The target is a MobA-like NTP transferase domain-containing protein from Beijerinckiaceae, with the sequence: MLSVIVLCGFAEPVRPDAVVRTLVPLVAASVRGLVRDVILAGPQDAELGVIAEHAGCAAFESATEAAALRDAIAAARSADLMILIAGHVPQAGFFEEIEDLLNMRGSADQSGRVLKTAPVTFYERICPALAPVVGIIASQSRCAKIKIESFQQLRRAVDARKSLRARLQSIMGRPN

The starting design is a 72-residue minibinder with the sequence: SKSKEEIEKELEKIVKEIVEELKEEDPEILEIIKEYIEENGIDDDDDDDDEDRRAKFRFLKFGKRIMKKFGR

Backbone model:
Amino acid sequence: MLSVIVLCGFAEPVRPDAVVRTLVPLVAASVRGLVRDVILAGPQDAELGVIAEHAGCAAFESATEAAALRDAIAAARSADLMILIAGHVPQAGFFEEIEDLLNMRGSADQSGRVLKTAPVTFYERICPALAPVVGIIASQSRCAKIKIESFQQLRRAVDARKSLRARLQSIMGRPN
Amino acid sequence: SKSKEEIEKELEKIVKEIVEELKEEDPEILEIIKEYIEENGIDDDDDDDDEDRRAKFRFLKFGKRIMKKFGR
């Protein structure tokens, strides 16, 4: 099972609809027994607190991304984490691949993955390694050992050499 | 400057819009949630001292809000 940390509004401002759209597929994943808990981490924002209460999520608000992440990671209830930037919605097959990943591994500490958007630009289609990283799957114990400065520093510091094959669609900004 | 009530109304509208989109794009998500809620219910009388279970029930109550828009 995963604890999911939805990271809101530090890299880019995020609207309430983007946060809610991120949460809805996680409800289905929770029903399927893949998600144990969902935590919102973001800036100090009254709307974020109301969203968390409405959706039944824990929320950790801070002036810095590092502090919000650190608090959310410490509060996570599962040994396996998914940290996901709000405004990215799983494409088909995403949770099925996660289920396969979690069932095939002997230890969560050894199973880092990066989560990437679907390729959009011409260069991303030619070189999929260029697609933005918008999340990670990693163990809580590994994340807790890292001196967190930002999401980007954290995702580089986890030992995640592979990406999940299934991608996420960005809903931040303009429609496709 | 928005009140809690104004934000909650906005969220209900957003959930309704998302449900309409999912009916077209990925109705299986809605059916998974619906079947679970119909089989198990979301029951507040669980006097369980397991905080993990209570946390999951709170998030599953959001699933009930989603189903109110789907079953309309």

The site is mostly helical, centered on target residues Pro16 to Arg32 and Ala46 to Ala55. Its nonpolar side chains include Val20, Val24, Val27, Val31, Val50 and Ile51, and its charged ones include Asp17, Arg21, Arg32, Arg36, Glu47, Glu53 and Arg77. The binder meets this surface with three helices. All structures and outcomes below are computed, so they are plausible predictions that no experiment has checked. Each mutant is made from, and compared with, the running best, initially the starting design.

K61R changes binder Lys61, a helix 3 residue with no stable target contact. Predicted affinity is essentially unchanged. The arginine also stays clear of the target and keeps the same charge, which probably explains the indifference. The mutation is not kept.

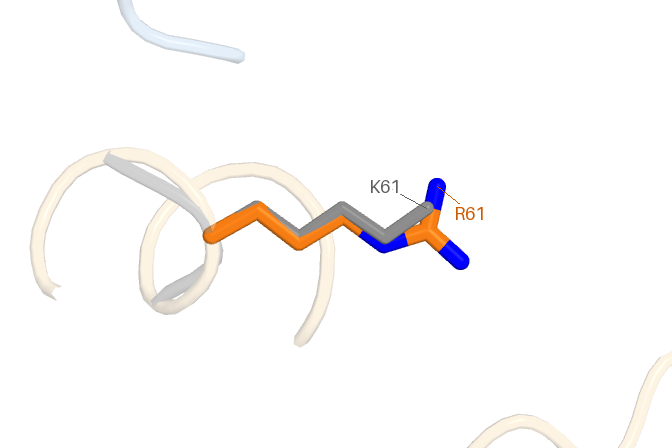
K61R, with the old side chain in gray and the new one in orange; target residues, blue in close-ups, are here too distant to be drawn. Here and below, any dashes link polar atoms that lie close in one sampled model; the text counts only contacts that most of the models share.

D52A removes the carboxylate of binder Asp52 in helix 3, which forms salt bridges with target Arg36 and Arg77. The change is computed to be neutral and is not carried forward. Ala52 makes no lasting contact, and binder Phe62 loses its packing against target Val24. The salt bridges may contribute little on balance, as is common when ion pairs compete with water.

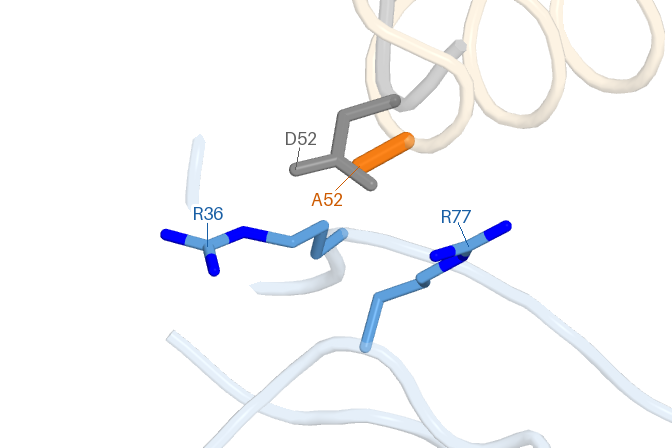
D52A, shown with target Arg36 and Arg77.

F59R replaces binder Phe59 in helix 3, whose ring lies among target Leu26, Val27, Ser30, Val38 and Cys57. Predicted affinity falls sharply, and Phe59 stays. The mutant cannot be placed reliably on the target, so its contacts are unknown. A likely cause is that this largely nonpolar pocket loses its aromatic filling and is offered a charge that is costly to bury.

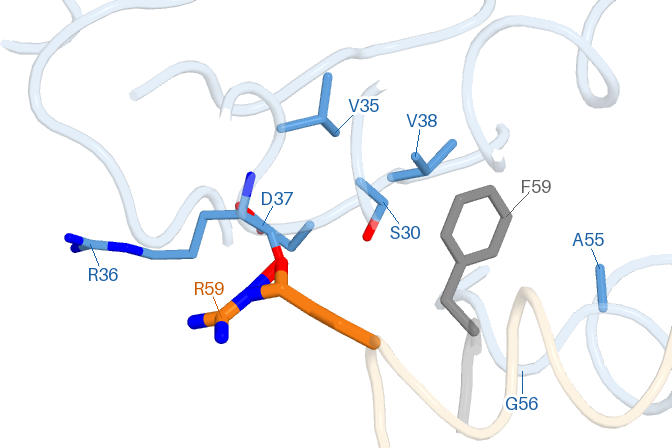
F59R, shown with target Ser30, Val35, Arg36, Asp37, Val38, Ala55 and Gly56.

L11T alters binder Leu11 in helix 1, which rests against target Val50, Ile51 and His54. This mutant is expected to be a much weaker binder and is set aside. No dependable bound arrangement emerges for it. Threonine is shorter, more polar and less suited to a helix than leucine, so it probably covers this hydrophobic patch poorly.

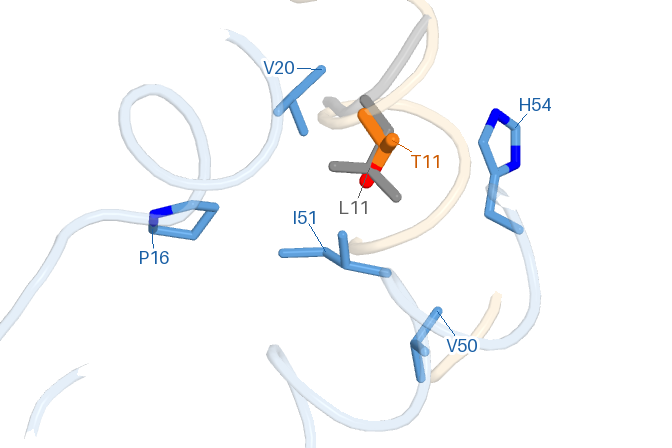
L11T, shown with target Pro16, Val20, Val50, Ile51 and His54.

E17K reverses the charge of binder Glu17, a helix 1 residue without a persistent target contact. Predicted affinity rises, and the mutant becomes the running best. Lys17 only grazes target Asp17, Pro175 and Asn176, but binder Leu22 now meets target Arg21 and Val24, and binder Glu25 forms a salt bridge with that arginine. Replacing a negative charge near target Asp17 with a positive one may let this stretch of helix settle closer.

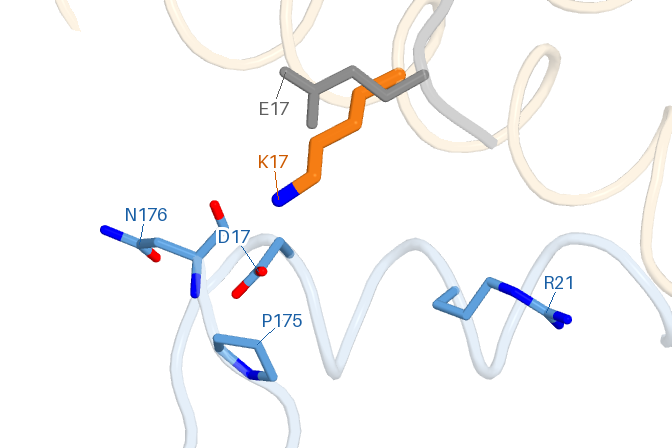
E17K, shown with target Asp17, Arg21, Pro175 and Asn176.

E10Y replaces binder Glu10 in helix 1, which sits near the similarly charged target Glu47. Predicted affinity holds level, and Glu10 is retained. The tyrosine leans against target Pro16. Removing a repulsion and adding this contact might seem helpful, so the contacts do not explain the lack of effect.

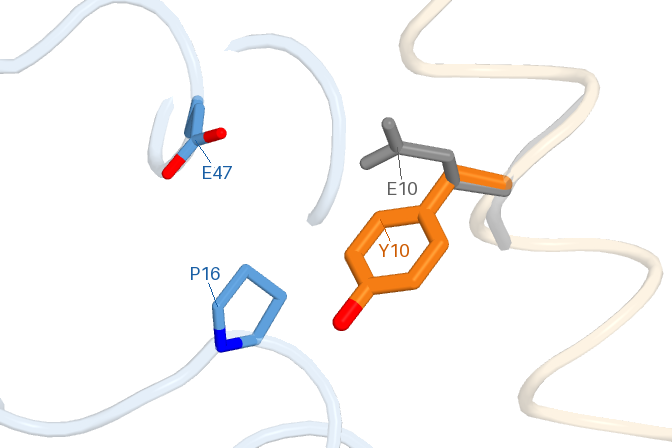
E10Y, shown with target Pro16 and Glu47.

I33V and D52Q are made together. Binder Ile33 in helix 2 touches target Val27 and Ala28, while binder Asp52 pairs with target Arg36 and Arg77. The combination is computed to be strongly unfavorable and is dropped. Val33 reaches only target Val27, Gln52 has no stable partner, and the binder shifts on the site, with its Leu22 and Glu25 losing target Arg21. Since D52A was tolerated, the shorter side chain at position 33 is the likelier cause, although this mutant does not isolate it.

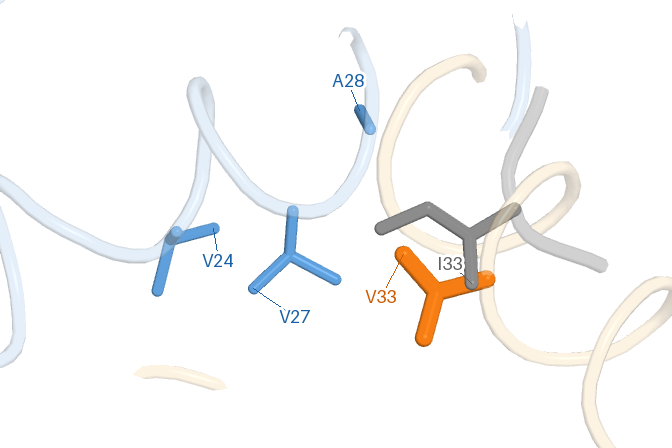
I33V, shown with target Val24, Val27 and Ala28.

I32F puts an aromatic ring in place of binder Ile32, which contacts target Ala28, Val31 and Arg32 from helix 2. A large fall in predicted affinity follows, leaving the running best as it is. Phe32 touches the same residues, but contacts rearrange elsewhere: binder Ile29 gains target Ala28, while binder Leu22 and Phe62 lose target Arg21 and His54, respectively. The bulkier ring may disturb how the helices sit, though its own contacts do not account for so large an effect.

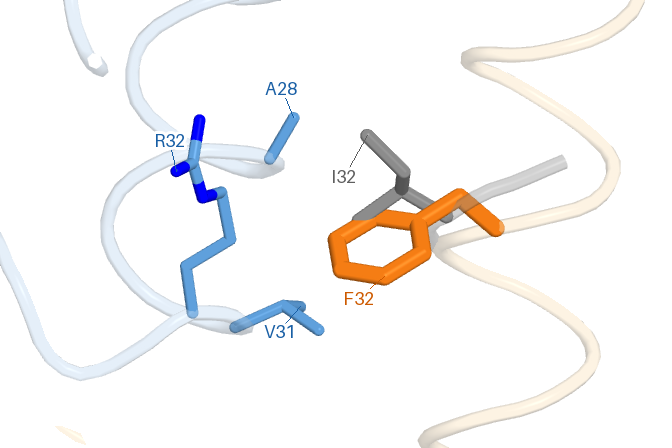
I32F, shown with target Ala28, Val31 and Arg32.

I66L and M67I change neighbors in helix 3, where binder Ile66 touches target Val24 and binder Met67 has no regular contact. The pair is computed to be neutral and is not adopted. Leu66 still meets target Val24, and Ile67 remains off the interface. These conservative hydrophobic exchanges appear to preserve the local packing.

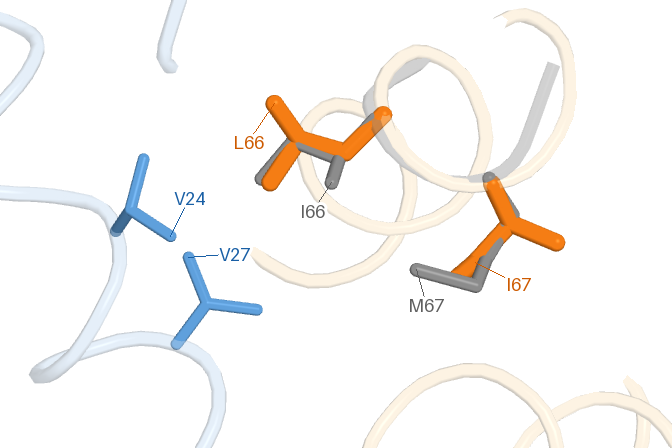
I66L and M67I, shown with target Val24 and Val27.

R58K and R65I also lie in helix 3. Binder Arg58 rests on target Gly56, and binder Arg65 both lies against and hydrogen-bonds to target His54. The mutant is expected to be a weaker binder, so both arginines stay. Lys58 only brushes target Ala55 and Gly56, and Ile65 makes no sustained contact. The reach and hydrogen bonding of arginine probably suit this edge of the site, but the two effects cannot be separated.

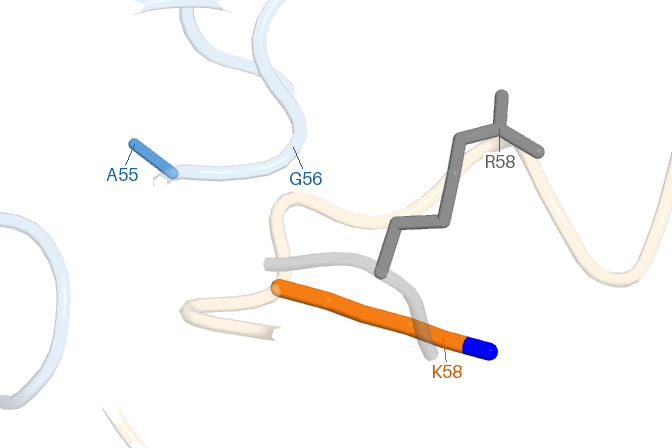
R58K, shown with target Ala55 and Gly56.

I14L and K17E are combined in helix 1. Binder Ile14 contacts target Pro16, Asp17 and Val20, and binder Lys17 lightly touches target Asp17, Pro175 and Asn176. Predicted affinity falls, and neither mutation is kept. Leu14 loses target Pro16, Glu17 has no stable contact, and the contacts that binder Leu22 and Glu25 gained with E17K disappear. Undoing that earlier mutation plausibly explains the decline, leaving the effect of I14L uncertain.

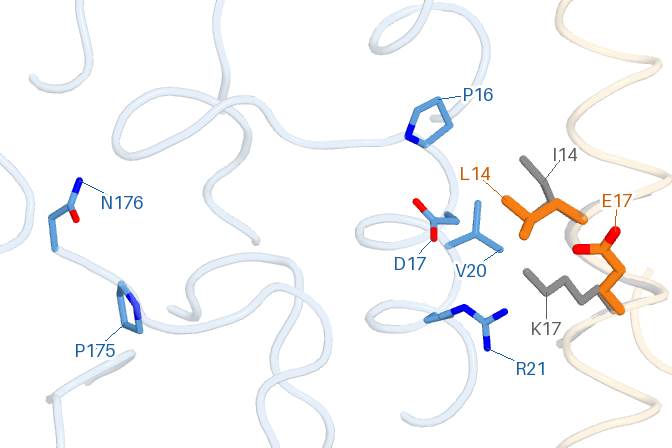
I14L and K17E, shown with target Pro16, Asp17, Val20, Arg21, Pro175 and Asn176.

I33L exchanges binder Ile33, which lies against target Val27 and Ala28, for its isomer. The change is computed to be highly unfavorable and is discarded. Like valine before it, leucine keeps target Val27 but loses Ala28, and binder Leu22 also parts from target Arg21 and Val24. Valine retains the branching of isoleucine and leucine retains its size, so the two results suggest that this position needs both.

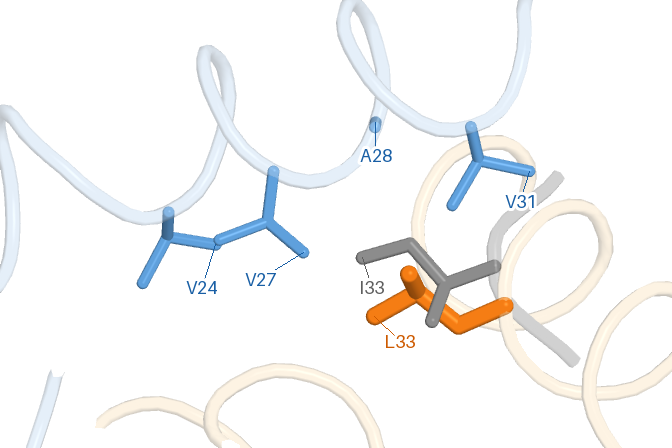
I33L, shown with target Val24, Val27, Ala28 and Val31.

K4R modifies binder Lys4 near the start of helix 1, where it touches target Val50 and forms a salt bridge with target Glu53. The result is expected to be a weaker binder, and Lys4 remains. Arg4 keeps both interactions. Elsewhere, binder Phe62 loses target His54 while other contacts form, so the contacts offer no clear explanation.

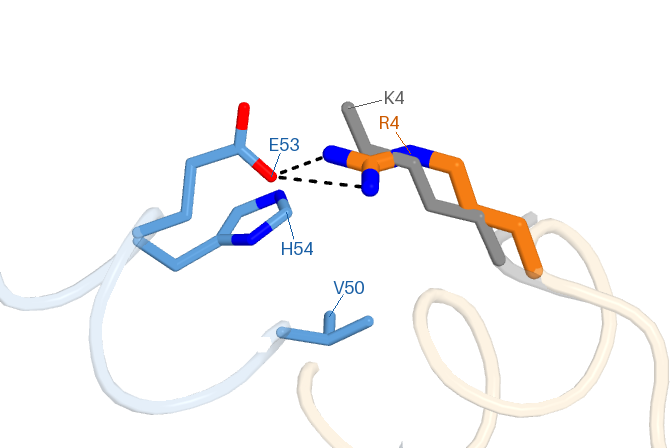
K4R, shown with target Val50, Glu53 and His54.

I18V and K56F affect separate helices. Binder Ile18 in helix 1 lies against target Val20 and Arg21, and binder Lys56 in helix 3 just reaches target Ser30. Predicted affinity rises, and both mutations join E17K in the running best. Val18 keeps the same partners, Phe56 skims target Ser30 and Val31, binder Lys17 now forms a salt bridge with target Asp17, and binder Ile7 gains target Ala46. The smaller valine may let helix 1 approach more closely, and phenylalanine may suit the nonpolar surface at target Val31, but neither can be credited alone.

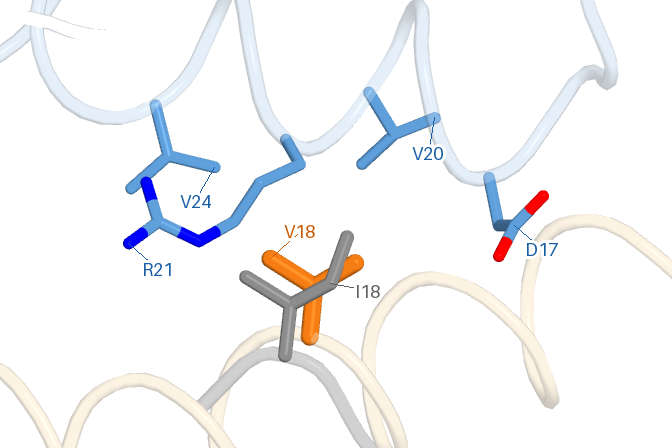
I18V, shown with target Asp17, Val20, Arg21 and Val24.

I7E and I32E introduce acidic side chains into helices 1 and 2. In the running best, binder Ile7 contacts target Ala46, Glu47 and Val50, and binder Ile32 contacts target Ala28 and Arg32. This mutant is expected to be a far weaker binder and is not retained. Glu7 keeps only target Val50, while Glu32 loses target Ala28 and forms a salt bridge with Arg32. The new ion pair apparently cannot offset the lost nonpolar packing and a negative charge placed near target Glu47.

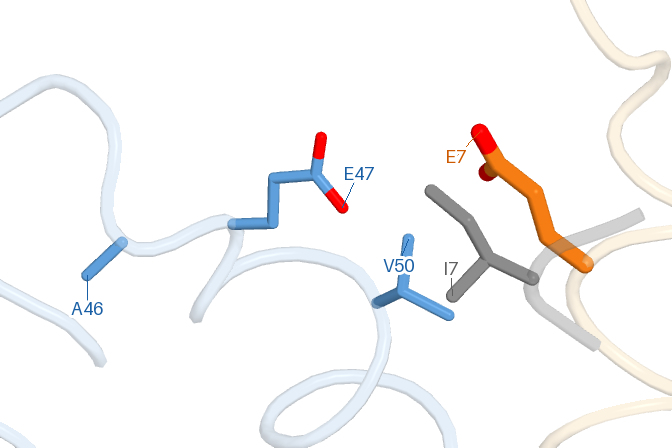
I7E, shown with target Ala46, Glu47 and Val50.

I7E is next paired with I42V. Binder Ile7 covers target Ala46, Glu47 and Val50, whereas binder Ile42 sits in a loop with no consistent target contact. Predicted affinity falls steeply, and the running best stands. Glu7 again retains only target Val50, Val42 stays off the interface, and binder Ile32 loses target Ala28 and Arg32. As the mutation shared with the previous mutant, I7E is the likely cause, though an effect of Val42 on the binder's fold is not excluded.

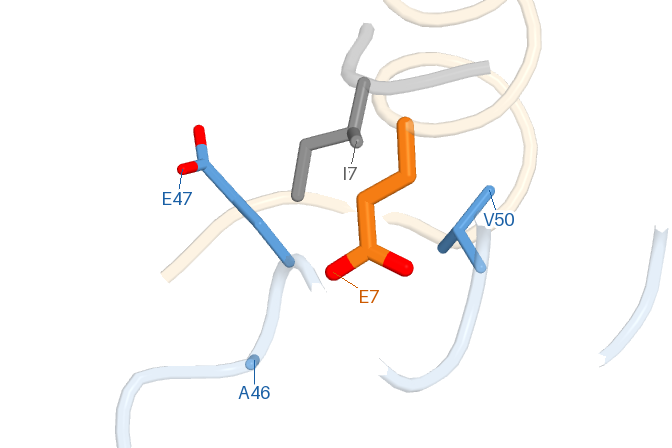
I7E in the mutant that also carries I42V, shown with target Ala46, Glu47 and Val50.

The best design overall carries E17K, I18V and K56F. It is expected to be a much stronger binder than the starting design, and its interface is predicted with confidence. Its sequence is: SKSKEEIEKELEKIVKKVVEELKEEDPEILEIIKEYIEENGIDDDDDDDDEDRRAFFRFLKFGKRIMKKFGR

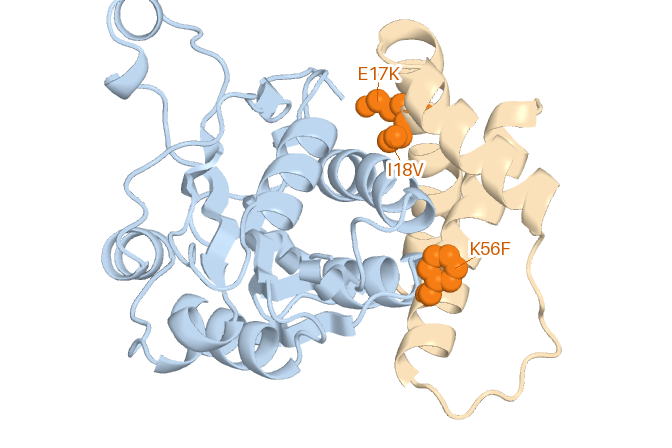
The whole final complex, with the target in pale blue, the binder in pale orange and the side chains changed by E17K, I18V and K56F as orange spheres.

For this target, the predictions favor closely fitted hydrophobic side chains on all three binder helices. Helix 1 supplies aliphatic Ile7 and Leu11 around target Val50, and helix 3 supplies aromatic Phe59 to the pocket by target Leu26, Val27 and Val38. In helix 2, isoleucine is preferred at positions 32 and 33, near target Ala28, where even other nonpolar shapes fare poorly. Around this core, the predictions favor binder Lys17 opposite target Asp17, lysine over arginine at binder position 4, and the binder pairs Val18 with Phe56 and Arg58 with Arg65, each examined only jointly. Binder positions 10, 61, 66 and 67 tolerate the replacements tried, and position 52 tolerates alanine. The changes to avoid are charged or polar residues at the hydrophobic anchors, altered size or branching at binder positions 32 and 33, and an acidic side chain at binder position 17.